# Reshaping a minibinder against a LytTR-type domain

The target, an HTH LytTR-type domain-containing protein from Paenibacillus: MALLSVTKDVGGKSGITNIEIGDILMLSYSKSIDRVLVHTAETIYYTIGTLTFWNEVLNNSGHNFSLVDRSNSLNLDKVVILDPTFKVAYFESNITPKSKRCIIAGYRFNEVKKSLNLINPGISIQEGY

The starting binder, a helical protein of 68 residues: MSLRERFFQRVDRNFPNDRQHRLLGWLFVDQVVEAGGDSDELRYYARKFTRDYPKYAGVLERLVEILQ

Computed backbone of the complex, before any changes:
Amino acid sequence: MALLSVTKDVGGKSGITNIEIGDILMLSYSKSIDRVLVHTAETIYYTIGTLTFWNEVLNNSGHNFSLVDRSNSLNLDKVVILDPTFKVAYFESNITPKSKRCIIAGYRFNEVKKSLNLINPGISIQEGY
Amino acid sequence: MSLRERFFQRVDRNFPNDRQHRLLGWLFVDQVVEAGGDSDELRYYARKFTRDYPKYAGVLERLVEILQ
């Protein structure tokens, strides 16, 4: 069980919270608060630093994260649906308005799709929308 | 009800028979609301999304109208 230490709030007033890295769906960067947002199915946690740094750290710790655009790092093991029309990854099969979405840069999409097929062969690619 | 939820409801009501337009609308709402949700953000993200999804320019114009 690999853990990551994060905070429940931007300022760190709630102290350290440890989460399972395997529960992380994606990382995003918020310029307005200068924080990396750590997204799980339940809630969002916060850490400092850059997406490039955390992507490197997590991948050198045995995980499969991809910098899919300037603002998002995607956990390839957690993707359930890949939408090729809007180039978005989803983490559940029943997509609703509230579903977590990860945007993939257009020029990265084919490379990310190939990596997903190798690492996570159970994904569903939504065609014919 | 939050702004995000109100905007999602408007998308669903205005695109009841087109799941692809609803998916675009939900993605658009998420970006706009995260940035603040005002009319300046609606116009900014409509331009950004039109560059990213140019064949949906008409749908994006309608999204701005329904979310104002």

The site combines the target's strand residues Val88 and Tyr90 with loops carrying Thr85, Phe86, the Ile95 to Lys98 stretch, Arg101, Ile103 and Tyr129. The binder lays its second helix across this surface, flanked by its first helix and a later loop. All the structures and binding outcomes we discuss are computed; none comes from an experiment. Our starting design is the current lead until a variant displaces it.

## Phe8→Ala, Gln20→Lys and Gln31→Ala

This first variant underperforms the current lead in silico. The alanines give up packing on the target's Pro97, Lys98 and Ile103. Lys20 trades a hydrogen bond to the target's Thr85 for a salt bridge with Glu127, apparently too little compensation.

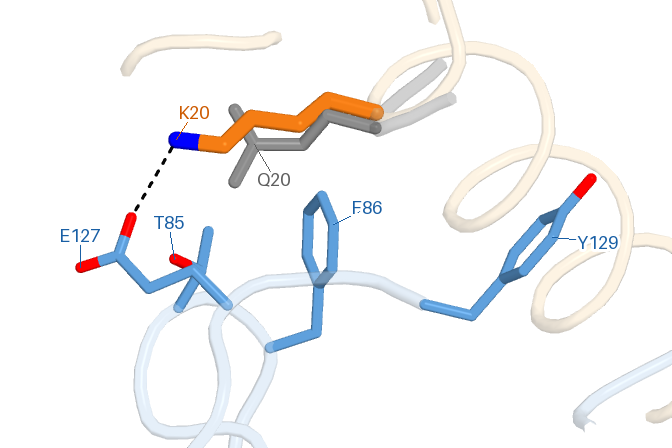
Gln20→Lys near the target's Thr85, Phe86 and Glu127, with the old side chain gray, the new one orange and target residues blue. These views use one predicted model apiece and draw its polar contacts as dashes; the text goes by what most predictions agree on, which may be fewer bonds.

## Gln20→Ile and Trp26→Phe

Here the result is far inferior by the score. No reliable pose emerges, so we reason from the lead. Isoleucine cannot make Gln20's hydrogen bond, and phenylalanine offers less surface than Trp26 spreads over the target's Ile95, Thr96 and Pro97. Either could matter.

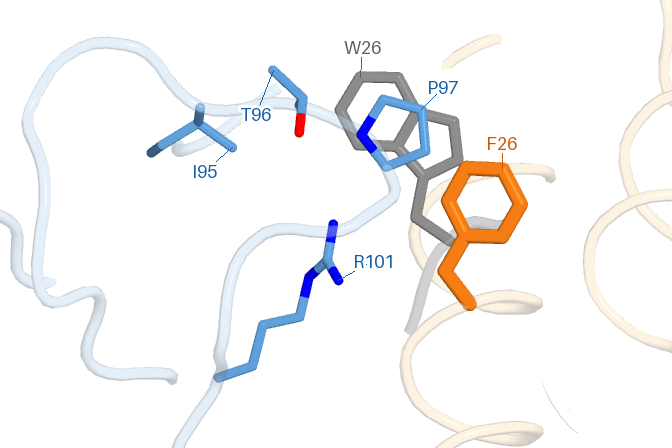
Trp26→Phe beside the target's Ile95, Thr96 and Pro97.

## Gln20→Arg and Trp26→Tyr

This pair underperforms heavily in silico. Arg20 forms salt bridges with the target's Asp83 and Glu127, but Tyr26 retains only Pro97. The binder shifts, losing its salt bridge to Lys98 and bringing its own Arg4 near the target's like-charged Arg101. Attractive new contacts can accompany a poorer overall fit.

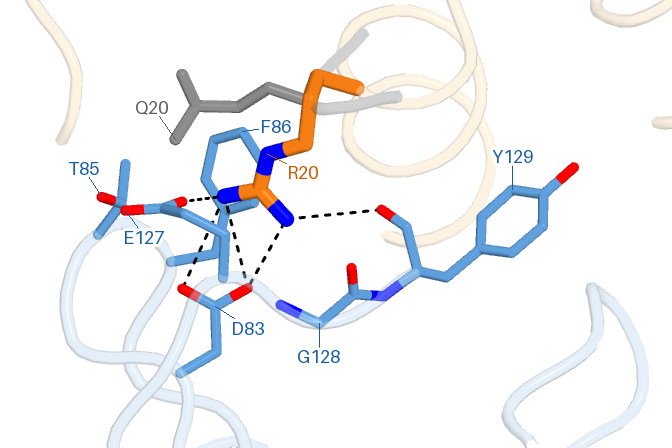
Gln20→Arg among the target's Asp83, Phe86, Glu127 and Tyr129.

## Arg19→Leu, Leu24→Val and Gln31→Trp

By the score, this variant is greatly inferior, and its placement is uncertain. In the lead, these second-helix positions touch the target's Tyr129, Phe86 and Ile103, respectively. Valine's shorter reach or tryptophan's bulk might spoil that fit, but we cannot separate the mutations.

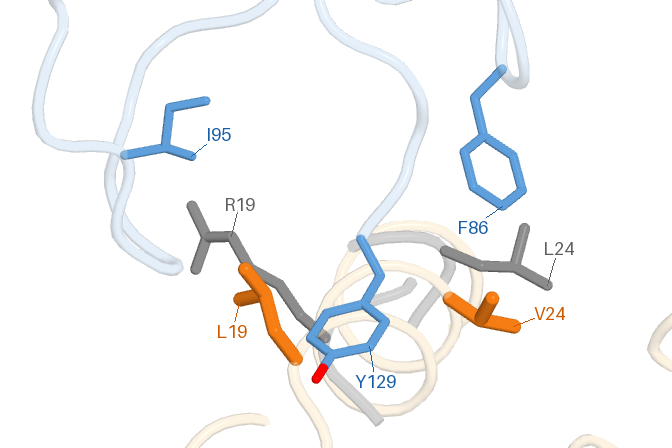
Arg19→Leu and Leu24→Val with the target's Phe86, Ile95 and Tyr129.

## Glu5→Met and Asp30→Glu

In silico, these mutations underperform by a wide margin. The salt bridges from Glu5 to the target's Lys98 and from Asp30 to its Arg101 both disappear, and the pose moves. Glutamate keeps the charge at position 30 yet finds no steady partner, suggesting that geometry matters too.

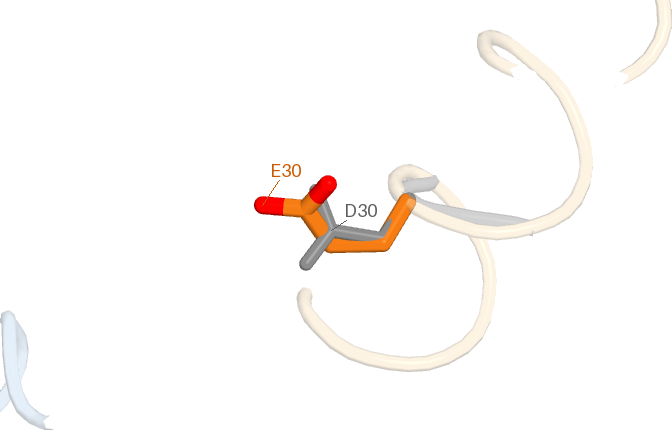
Asp30→Glu with the old binder laid onto the new pose and no target residue close enough to draw.

## Leu23→Tyr and Trp26→Phe

The variant is inferior by the score. Leu23 sits on the target's Phe86 and Tyr129; the larger tyrosine also reaches Asp83 and Tyr90, hydrogen bonding to both. However, the binder shifts, position 26 loses the target's Ile95 and Thr96, and Gln20 releases Thr85. Those losses may outweigh the gains.

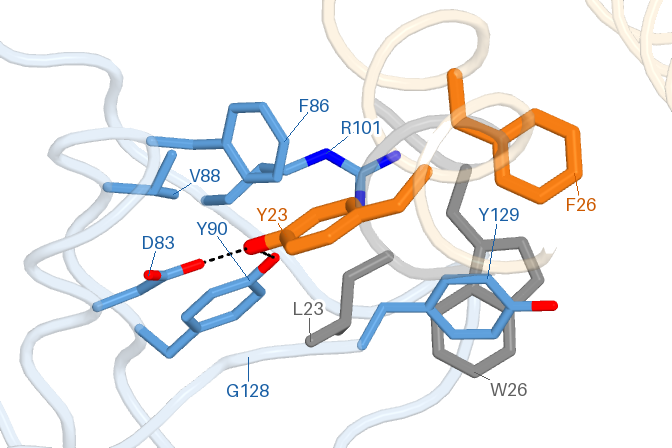
Leu23→Tyr and Trp26→Phe near the target's Asp83, Phe86, Tyr90 and Tyr129.

## Phe8→Trp and Leu23→Ile

Together, these underperform in silico. Trp8 keeps phenylalanine's contacts with the target's Pro97 and Lys98, while Ile23 exchanges Tyr129 for Gly128. Elsewhere, Gln20's hydrogen bond and Leu27's packing on the target's Ile103 are lost. Branching closer to the backbone may make isoleucine an awkward substitute here.

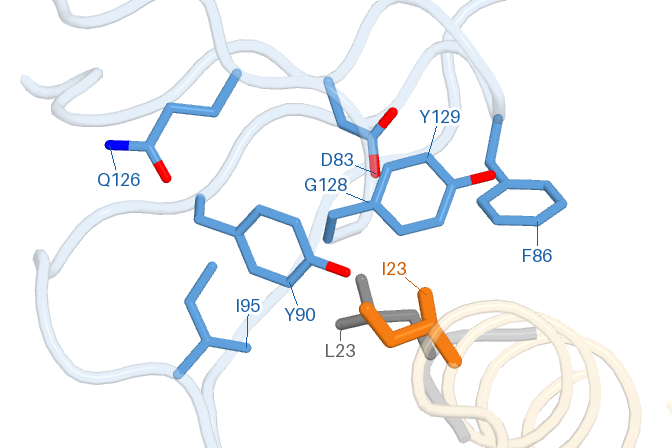
Leu23→Ile beside the target's Phe86, Gly128 and Tyr129.

## Glu5→Tyr and Trp26→Leu

This combination is much inferior by the score, with no dependable pose. It removes the charge that pairs with the target's Lys98 and the broad ring covering Ile95 to Pro97. Both plausibly help seat the binder.

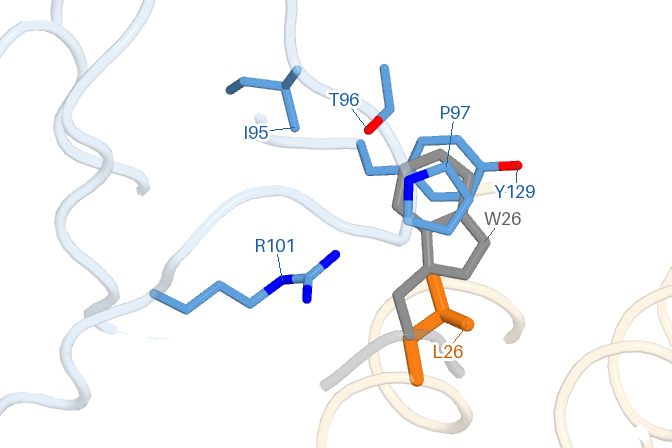
Trp26→Leu near the target's Ile95, Thr96 and Pro97.

## Leu24→Gln and Tyr53→Ile

We get a variant that badly underperforms in silico and cannot be placed with confidence. Both original residues pack on the target's Phe86, and Tyr53 also hydrogen bonds to its backbone. A polar glutamine and a short, ringless isoleucine probably make a poorer cradle for it.

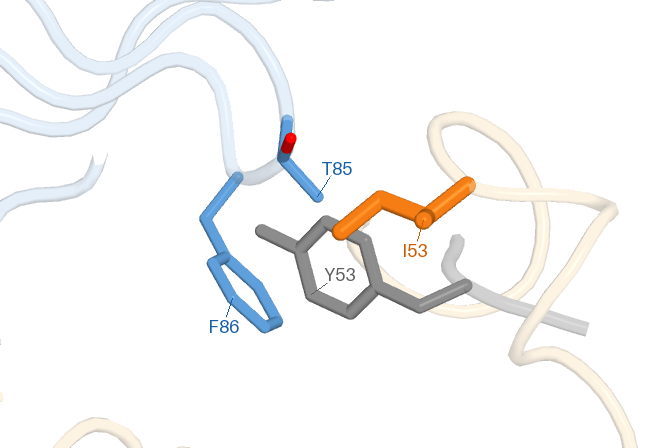
Tyr53→Ile beside the target's Thr85 and Phe86.

## Glu5→Asp and Phe8→Leu

This variant outperforms the current lead in silico and takes its place. Asp5 preserves the salt bridge to the target's Lys98, and Leu8 still packs on Pro97, although neither packs on Lys98 any longer. Trp26 gains contact with the target's Arg101. Perhaps smaller side chains let the first helix settle more comfortably.

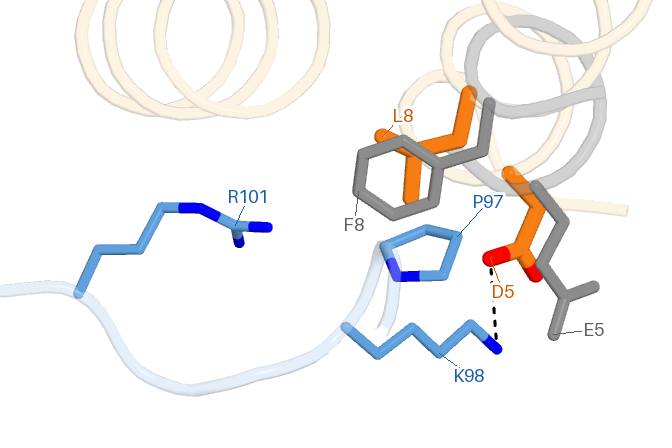
Phe8→Leu and Glu5→Asp facing the target's Pro97, Lys98 and Arg101.

## Leu8→Tyr, Asp18→Asn and Tyr44→Arg

The result is superior by the score, so all three mutations carry forward. Tyr8 keeps the packing on the target's Pro97 and adds hydrogen bonds to that residue's backbone and to Arg101, something leucine's side chain cannot do. Positions 18 and 44 make no lasting target contact before or after. Tyrosine is the likeliest explanation, though it is not tested alone.

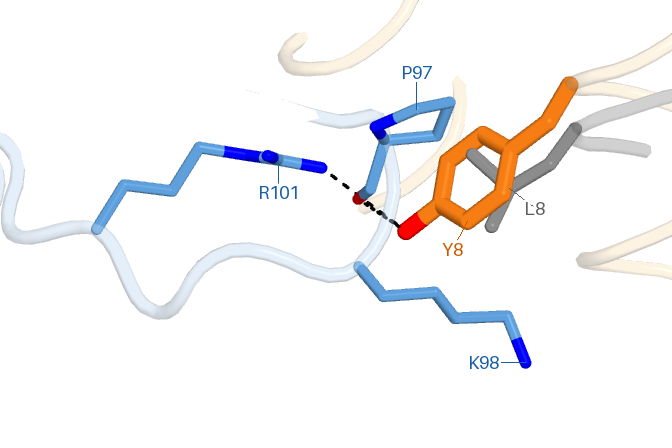
Leu8→Tyr with the target's Pro97, Lys98 and Arg101.

## Asn18→Phe and Arg19→Tyr

These mutations underperform severely in silico, leaving the pose unresolved. In the lead, Arg19 packs on the target's Tyr129, while Asn18 lies in the loop just before the second helix. Adjacent aromatic rings might disturb that turn or crowd the target.

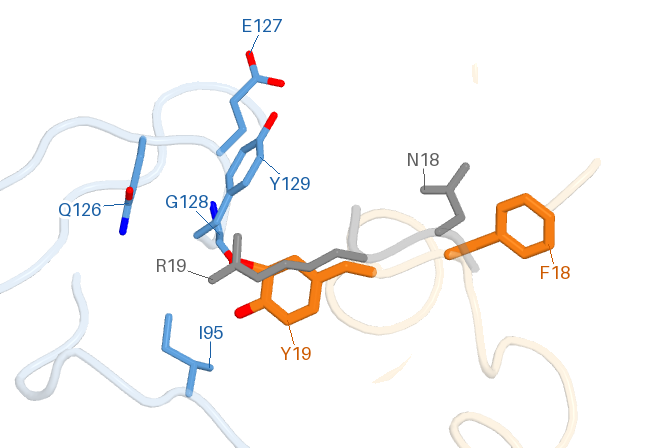
Arg19→Tyr and Asn18→Phe near the target's Glu127, Gly128 and Tyr129.

## Trp26→Tyr and Gln31→Ala

By the score, this pair is far inferior. Tyr26 keeps the target's Pro97 but swaps Thr96 for Tyr129, and Tyr56 loses its hold on the target's Thr85. Since Gln31 only grazes Ile103 in the lead, suspicion falls mainly on removing the tryptophan.

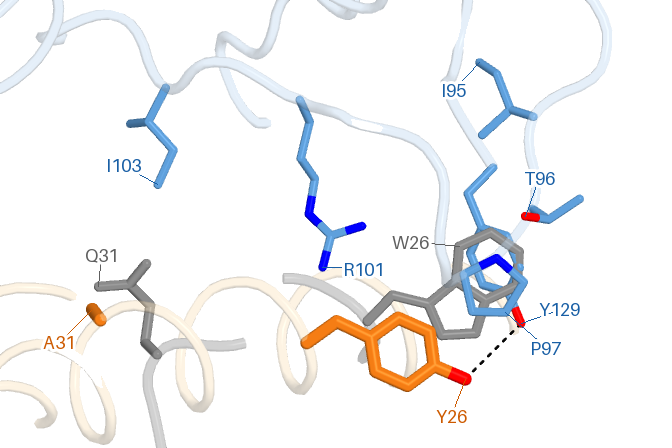
Trp26→Tyr and Gln31→Ala with the target's Thr96, Pro97, Ile103 and Tyr129.

## Tyr8→Trp and Tyr53→Met

This variant underperforms drastically in silico and yields no trustworthy pose. Each mutation removes a tyrosine that both packs and hydrogen bonds: Tyr8 around the target's Pro97 and Arg101, and Tyr53 at Phe86. The missing hydroxyl groups could explain the decline.

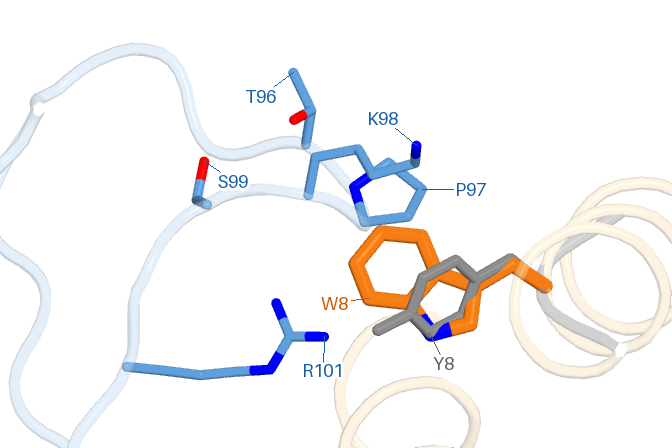
Tyr8→Trp, with the variant laid onto the earlier design's pose, near the target's Pro97 and Arg101.

## Asn18→Gln and Asp30→Ala

The outcome is inferior by the score. Position 18 stays out of steady contact, whereas Ala30 merely brushes the target's Arg101, where aspartate forms a salt bridge. Tyr8's hydrogen bond to that arginine also disappears, suggesting that Asp30 helps hold it in position.

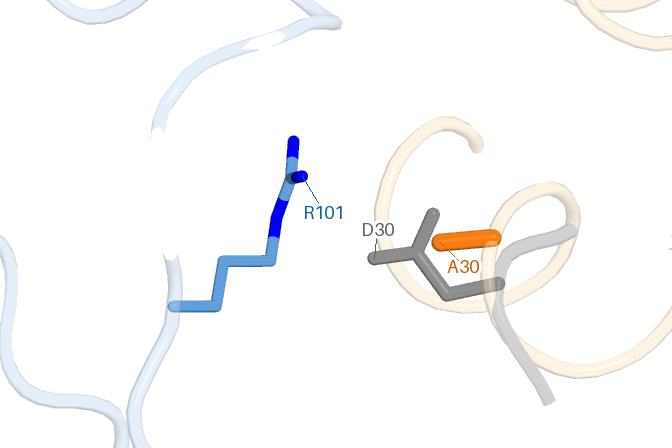
Asp30→Ala opposite the target's Arg101.

## Asp40→Arg and Asp52→Arg

These third-helix mutations outperform in silico, and the variant becomes the current lead. Neither aspartate has a steady target partner; afterward, Arg40 still has none and Arg52 only skims the target's Ile103. The contacts do not explain the gain, although the binder's overall charge becomes more positive.

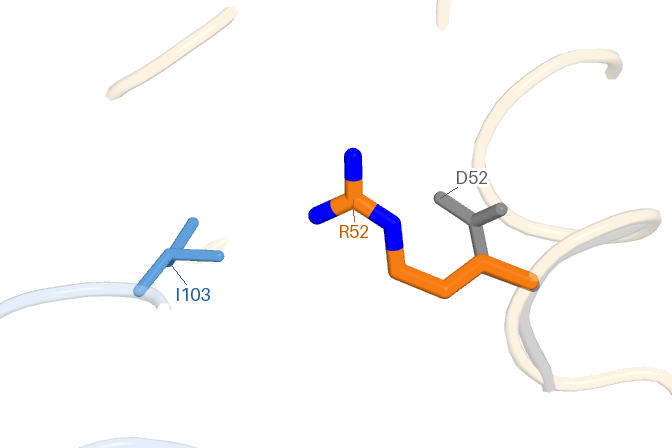
Asp52→Arg near the target's Ile103.

## Leu27→Gly, Tyr53→Phe and Tyr56→Leu

This trio is vastly inferior by the score, with no convincing pose. In the lead, Leu27 nestles among the target's Phe86, Val88, Arg101 and Ile103. Glycine removes that packing and tends to destabilize helices. Position 53 also loses its hydroxyl, and position 56 loses the ring resting on the target's Thr85 and Phe86. Any of these could contribute.

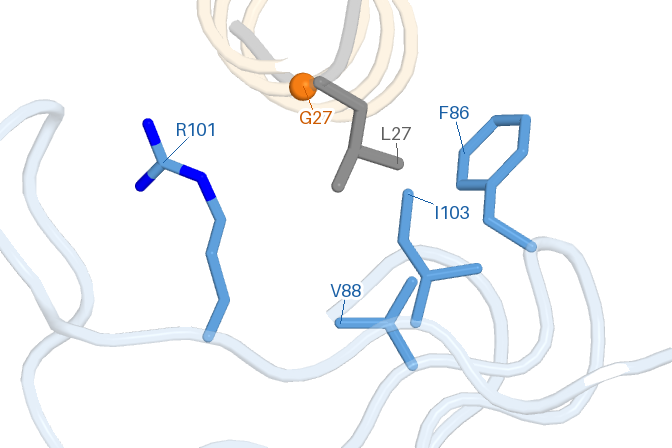
Leu27→Gly, with the variant laid onto the earlier design's pose, among the target's Phe86, Val88, Arg101 and Ile103.

## Arg10→Lys and Asp38→Ser

The variant is about level by the score, so the current lead stays. Neither position touches the target steadily, before or after. Elsewhere, Tyr8 regains a hydrogen bond to the target's Pro97 backbone that the lead lacks, while Gln20 and Leu27 shed some packing.

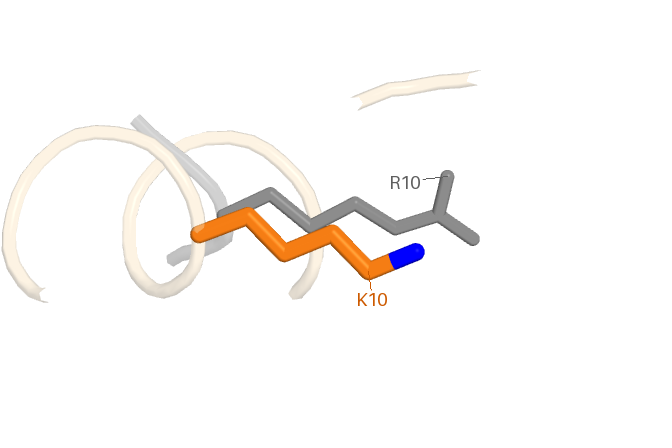
Arg10→Lys, with no target residue close enough to draw.

## What this target wants

The best design overall has this sequence: MSLRDRFYQRVDRNFPNNRQHRLLGWLFVDQVVEAGGDSRELRRYARKFTRRYPKYAGVLERLVEILQ

It carries Glu5→Asp, Phe8→Tyr, Asp18→Asn, Asp40→Arg, Tyr44→Arg and Asp52→Arg. It is far superior to the start by the score, and its interface is predicted with confidence.

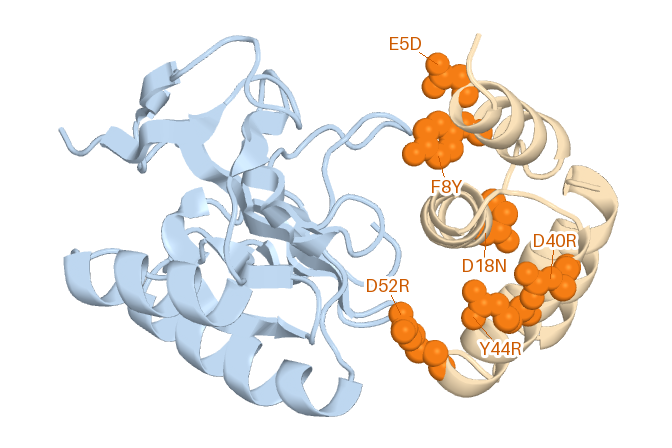
The final complex, with the target pale blue, the binder pale orange and side chains that differ from the start as orange spheres.

Because mutations come in groups, individual preferences remain inferences. The predictions favor a nonpolar core of binder leucines at 23, 24 and 27 around the target's Phe86, with Leu27 also reaching Val88 and Ile103. The binder's Tyr53 and Tyr56 complete that enclosure, and Tyr53 hydrogen bonds to the target's backbone. Arg19 and Gln20 provide long, polar side chains that pack near the target's Gly128 and Tyr129.

Around the target's Pro97, the predictions favor tryptophan at binder position 26 and tyrosine at 8, whose hydroxyl can reach Arg101. They also favor short acidic side chains facing the target's positive charges: Asp5 for Lys98 and Asp30 for Arg101.

The models argue against shrinking Trp26, replacing Tyr53, removing either salt bridge, or adding contacts at the cost of a shifted pose. Keep that core and its charged partners, and explore more freely on the binder's third helix, where arginines accompany predicted gains.